Designing a helical minibinder for a spectrin PH domain

The target was the PH domain of human spectrin beta chain, non-erythrocytic 2.

Target sequence: QEQMEGMLCRKQEMEAFGKKAANRSWQNVYCVLRRGSLGFYKDAKAASAGVPYHGEVPVSLARAQGSVAFDYRKRKHVFKLGLQDGKEYLFQAKDEAEMSSWLRVVNAAIA

Starting binder sequence: DLRQELRDLEAYLRGTQRQIREGQRVLRRLQRALRRARAAGGSRAIRAEIRELQLMIRTVKDSIANLKTFVRFLKALIRRIRRAIAA

Predicted starting complex, target first:
């Protein structure tokens, strides 16, 4: 399984199918993809210490979908992650290459 | 409320299908751009553009495939809920 980590700007759109997330703001989060799960941290130091972002447990990528955010036009280089439980996130990378790299690794972890 | 969950899932499915259609439109535009870049010749700038287009085409194709897989998941979930309502 592939691994990847780095800072992304994250926006949670949905907390469940049909239910918008309570906080839908963009926030910088350090993302760690490992063993089919995506963990969120304040920064690289917090990730190394195992201190999760606002107590969030890593999300499972099982039966998830990762895709370019074809229907989101307010920002460039945005991809979407839809989870089997209906949680949905947008992530903004710094450029197209980083977005493509994240999607490749996420898609490999889903498969 | 199973009927509300069903309505929510059906709406989500329709949104996912719209995303696939949008992705297919993006793919066609990228493929046309790639053909034009290949026809334009071999300058360093054009070769870099070709590499970027190839990367984005692969990424868009993979995205469409993943959305189609998610459509299958959503349809299966909808079938389960419909059966639960009918019971």
């Amino acid at each position: 399984q592939e691994q990847m980590e780095g800072m992304l700007c994250r926006k949670q759109e949905m907390e469940a199918f049909g239910k918008k997330a309570a906080n839908r703001s963009w926030q910088n989060v350090y993302c760690v993809l490992r063993r089919g799960s995506l963990g969120f941290y304040k920064d690289a130091k917090a990730a190394s210490a195992g201190v999760p972002y606002h107590g969030e447990v890593p999300v499972s990528l099982a039966r998830a979908q990762g895709s370019v955010a074809f229907d989101y036009r307010k920002r460039k280089h945005v991809f979407k992650l839809g989870l089997q439980d209906g949680k949905e996130y947008l992530f903004q990378a710094k450029d197209e290459a980083e977005m493509s790299s994240w999607l490749r690794v996420v898609n490999a972890a889903i498969a | 409320d199973l009927r509300q969950e069903l309505r929510d899932l059906e709406a989500y499915l329709r949104g996912t299908q719209r995303q696939i259609r949008e992705g297919q439109r993006v793919l066609r535009r990228l493929q046309r751009a790639l053909r034009r870049a290949r026809a334009a010749g071999g300058s360093r700038a054009i070769r870099a553009e070709i590499r970027e287009l190839q990367l984005m085409i692969r990424t868009v194709k993979d995205s469409i495939a993943n959305l189609k897989t998610f459509v299958r998941f959503l349809k299966a979930l909808i079938r389960r809920i419909r059966r639960a309502i009918a019971a």

Every structure and binding outcome described here was predicted by computer, and none was measured.

Mutant 1. V60S with S63L ranked far lower than the starting design. On the binder's second helix, Val60 and Ser63 had both rested against target Phe70, and Ser63 had hydrogen-bonded to the backbone of target Val68. The mutant could not be placed reliably. Lost hydrophobic packing, a lost hydroxyl or crowding by leucine could each have contributed.

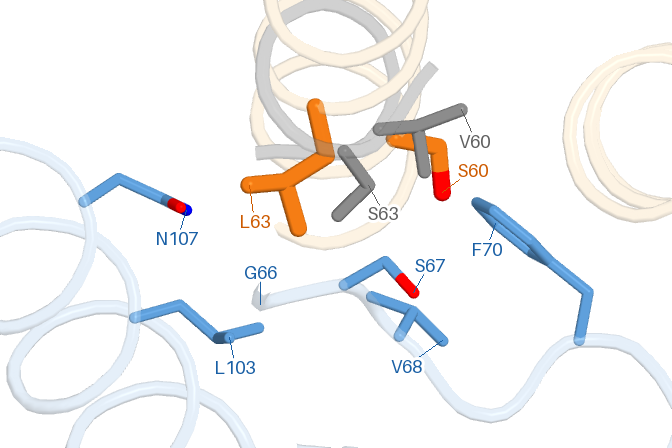
S63L and V60S near target Ser67, Val68 and Phe70, with old side chains in gray, new ones in orange and target residues in blue. Here and below, any dashes link polar atoms that lie close in one sampled model; the text goes by what most predictions agree on, which may be fewer bonds.

Mutant 2. M56K with F73D left predicted binding about the same and was not kept. Binder Lys56 still touched target Glu96 but lost methionine's contact with Met99. Binder Asp73 gave up the ring's packing against target Arg63 and Gln84. These second-helix contacts seemed dispensable, although a new salt bridge from binder Arg18 to target Asp71 may have compensated.

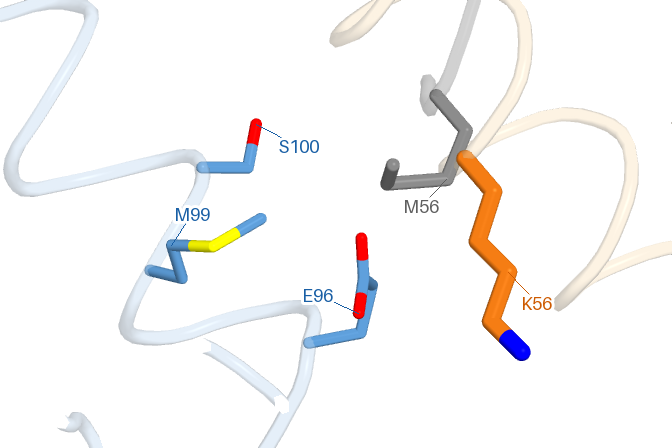
M56K beside target Glu96, Met99 and Ser100.

Mutant 3. L9K with Q19K was predicted to weaken binding greatly. On the binder's first helix, Lys9 still lay against target Phe17. Binder Gln19 had hydrogen-bonded to target Lys80, whereas Lys19 put a second positive charge beside it. Repulsion was a plausible cause, though neither mutation was tested alone.

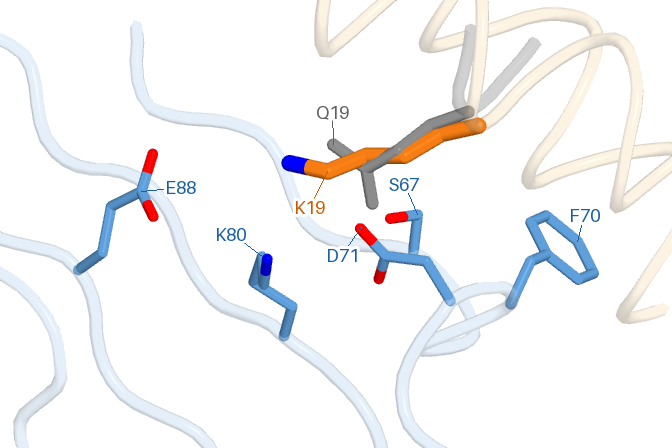
Q19K with target Asp71, Lys80 and Glu88.

Mutant 4. Q19K with S63F ranked far lower, and no trustworthy model of the complex emerged. The pair removed the side chains that had hydrogen-bonded to target Lys80 and the Val68 backbone. A phenyl ring may also have been too large for the serine's place.

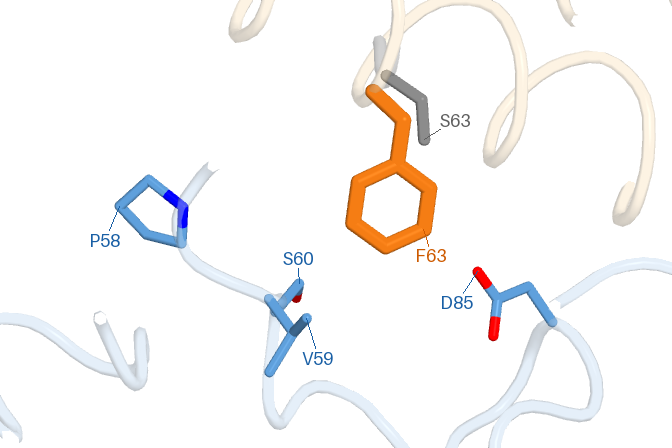
S63F with target Pro58, Val59, Ser60 and Asp85, the earlier binder overlaid on the new pose.

Mutant 5. D62Y with N66Q ranked level with the start and was set aside. On the second helix, Tyr62 packed against target Leu103 and Arg104 and hydrogen-bonded to Asn107, which aspartate had only grazed. Binder Gln66 lost asparagine's hydrogen bonds to target Gly66 and Asn107. The binder also shifted, taking its Leu9 and Tyr12 off target Phe17, so gains and losses may have cancelled.

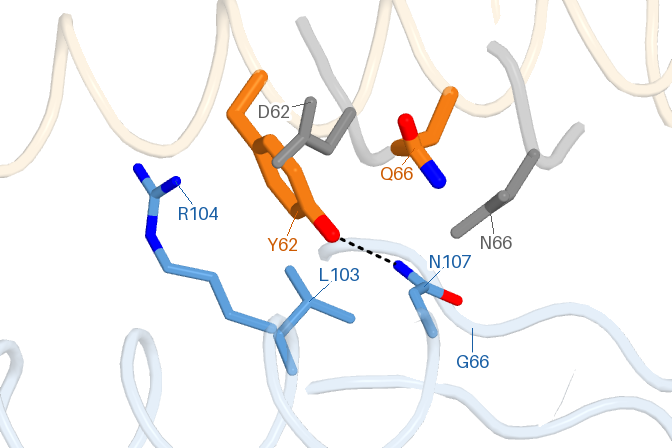
D62Y and N66Q near target Gly66, Leu103, Arg104 and Asn107.

Mutant 6. D8T with T59K sharply weakened predicted binding. Binder Asp8 had touched target Gly18, while binder Thr59 had sat against a target helix at Ser100 and Leu103, hydrogen-bonding to the serine. A long, charged lysine might fit poorly there, but the mutant's placement was too uncertain to tell.

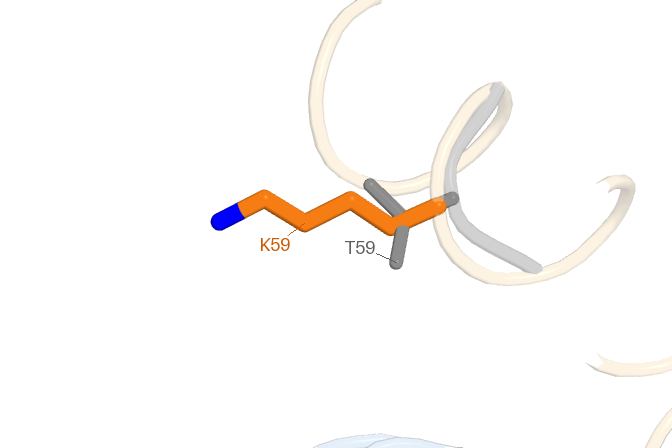
T59K, with the earlier binder superimposed on the new pose.

Mutant 7. Y12V with D62N ranked far lower and gave no dependable binding geometry. Binder Tyr12 had packed against target Phe17 and hydrogen-bonded to Glu88, whereas binder Asp62 had made little contact. That made the loss of tyrosine the likelier cause, without proving it.

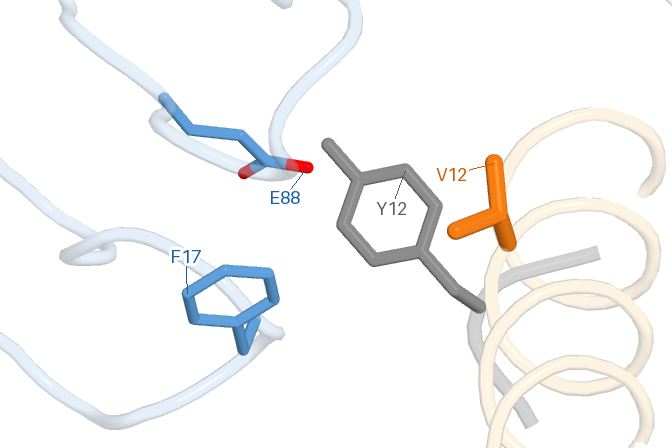
Y12V beside target Phe17 and Glu88.

Mutant 8. L9V with Y12M was predicted to weaken binding. Both new side chains still met target Phe17, but methionine lacked the hydroxyl that had bonded to target Glu88, which may explain part of the decline.

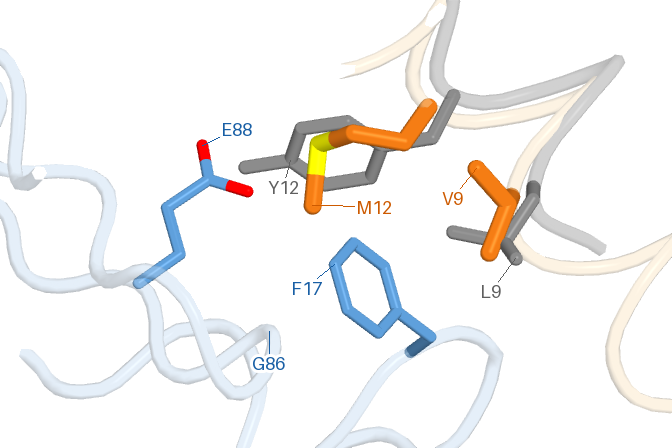
Y12M and L9V with target Phe17, Gly86 and Glu88.

Mutant 9. N66L with F70V ranked far below the start. Binder Leu66 lost asparagine's hydrogen bonds to target Gly66 and Asn107. The binder's own Phe70 had spanned target Phe17, Gln65 and Leu83, while valine reached only Gln65. The second helix thus appeared to lose polar anchoring and hydrophobic coverage together.

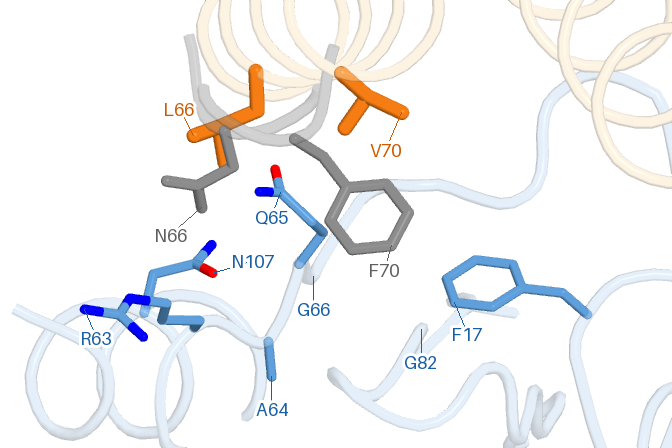
F70V and N66L near target Phe17, Gln65, Gly66 and Asn107.

Mutant 10. E5F with E52R was predicted to strengthen binding and became the best design so far. Neither glutamate had made a consistent contact. Now Phe5 on the first helix packed against target Phe17, and Arg52 on the second met target Glu96. Aromatic packing and charge complementarity could both have helped, and both mutations were carried forward.

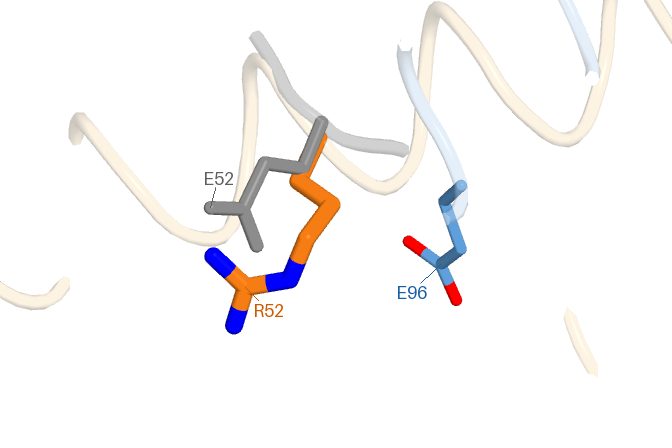
E52R beside target Glu96.

Mutant 11. M56R with N66Y ranked lower than mutant 10. Binder Arg56 formed a salt bridge with target Glu96 but no longer touched Met99. Binder Tyr66 leaned on target Asn107 without asparagine's hydrogen bonds, and binder Phe5 and Leu9 came off target Phe17. The salt bridge apparently did not cover these losses.

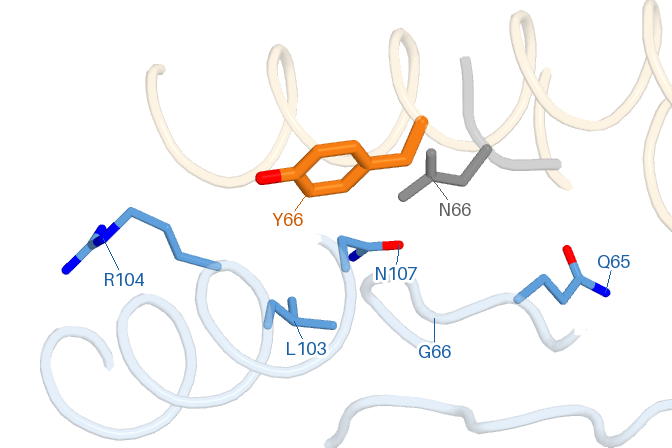
N66Y with target Gln65, Gly66 and Asn107.

Mutant 12. Y12I with L74F made little difference to predicted binding, so mutant 10 stood. Binder Ile12 kept contact with target Phe17 but lost the bond to Glu88, and binder Phe74 only brushed Phe17, where leucine had packed. The contacts did not explain why this pair was tolerated when those containing Val12 or Met12 were not.

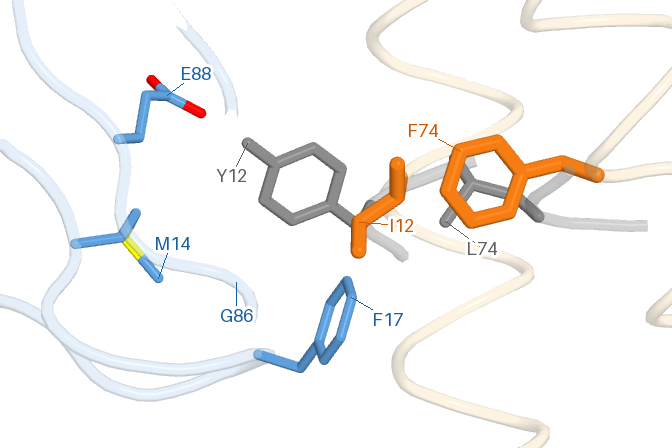
Y12I and L74F near target Met14, Phe17 and Glu88.

Mutant 13. Q19E with N66S ranked higher than mutant 10 and replaced it as the best design so far. Binder Glu19 turned glutamine's hydrogen bond with target Lys80 into a salt bridge and bonded to the backbone of target Phe70, despite lying near the negative Asp71. Binder Ser66 kept the bond to the target Gly66 backbone but lost that to Asn107. Attraction to Lys80 would fit the poor showing of both Lys19 mutants, although serine may have shared the credit.

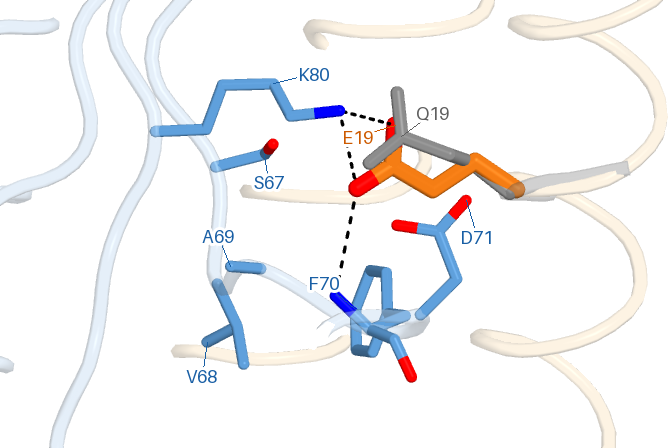
Q19E with target Phe70, Asp71 and Lys80.

Mutant 14. F5R with L9V ranked about even with mutant 13 and was not retained. Binder Arg5 lost the ring's contact with target Phe17, while Val9 preserved leucine's. This suggested that an aromatic residue at position 5 was not essential.

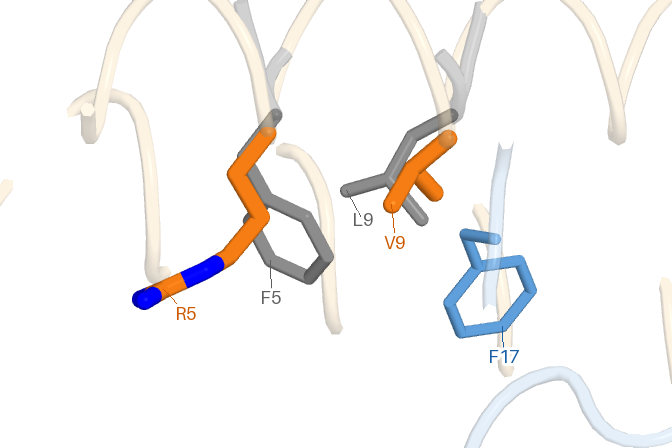
L9V and F5R with target Phe17.

Mutant 15. V60K with S63L was predicted to bind far more weakly than mutant 13, and no reliable arrangement was found. As in mutant 1, the binder lost the valine that had met target Phe70 and the serine that had bonded to target Val68. Their separate contributions remained unresolved.

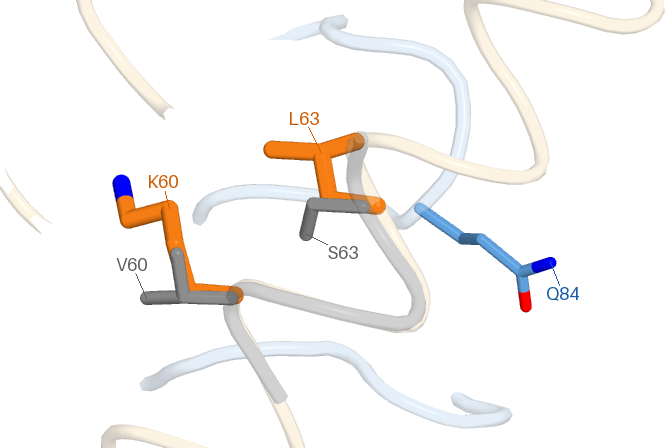
S63L and V60K with target Gln84, the earlier binder overlaid on the new pose.

Mutant 16. L9V with T16K ranked higher than mutant 13, and both mutations were kept. On the first helix, Thr16 had made no lasting contact, whereas Lys16 formed a salt bridge with target Glu88 and a hydrogen bond to Gln65, despite the nearby positive Lys80. Binder Glu19 traded its contacts with target Phe70 for a bond to Gln65. Because binder Val9 simply maintained packing against target Phe17, lysine seemed the likelier contributor, though it was never tested alone.

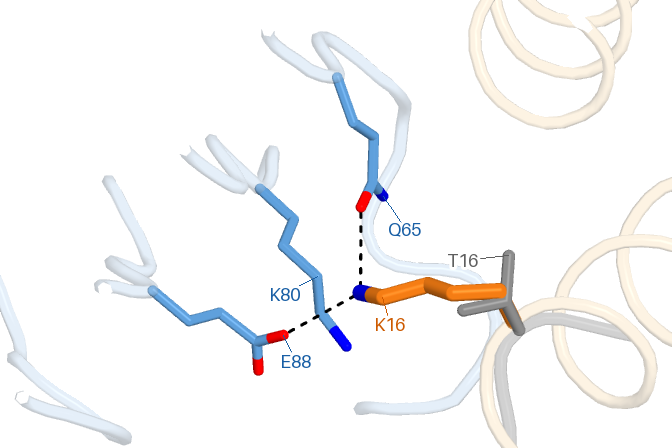
T16K among target Gln65, Lys80 and Glu88.

Mutant 16 was the best design overall, carrying E5F, L9V, T16K, Q19E, E52R and N66S. It ranked far higher than the start, and its interface was modelled with confidence.

Final binder sequence: DLRQFLRDVEAYLRGKQREIREGQRVLRRLQRALRRARAAGGSRAIRAEIRRLQLMIRTVKDSIASLKTFVRFLKALIRRIRRAIAA

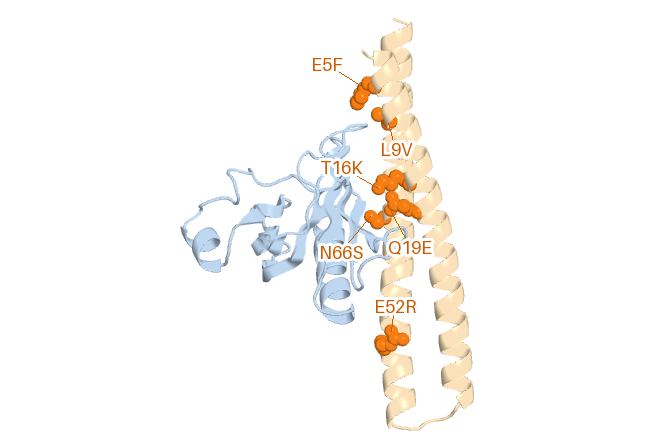
The final complex, with the target in pale blue, the binder in pale orange and side chains that differ from the start as orange spheres.

Because mutations came in pairs, the preferences of single positions were inferred. On the binder's first helix, the predictions favored nonpolar side chains around target Phe17, with leucine or valine at 9 and tyrosine at 12, although isoleucine at 12 was tolerated once. They also favored matched charges: Lys16 facing target Glu88, and Glu19 facing target Lys80.

On the second helix, the predictions favored Arg52 near target Glu96, a hydrophobic Val60 against target Phe70, and a large aromatic residue at binder position 70 over target Gln65 and Leu83. Small hydrogen-bonding residues lined the middle, with Thr59 meeting target Ser100, and Ser63 and Ser66 meeting the target backbone at Val68 and Gly66. The predictions disfavored designs with lysine at 19 or 59, a polar residue at 60, a bulky one at 63, or leucine or tyrosine at 66.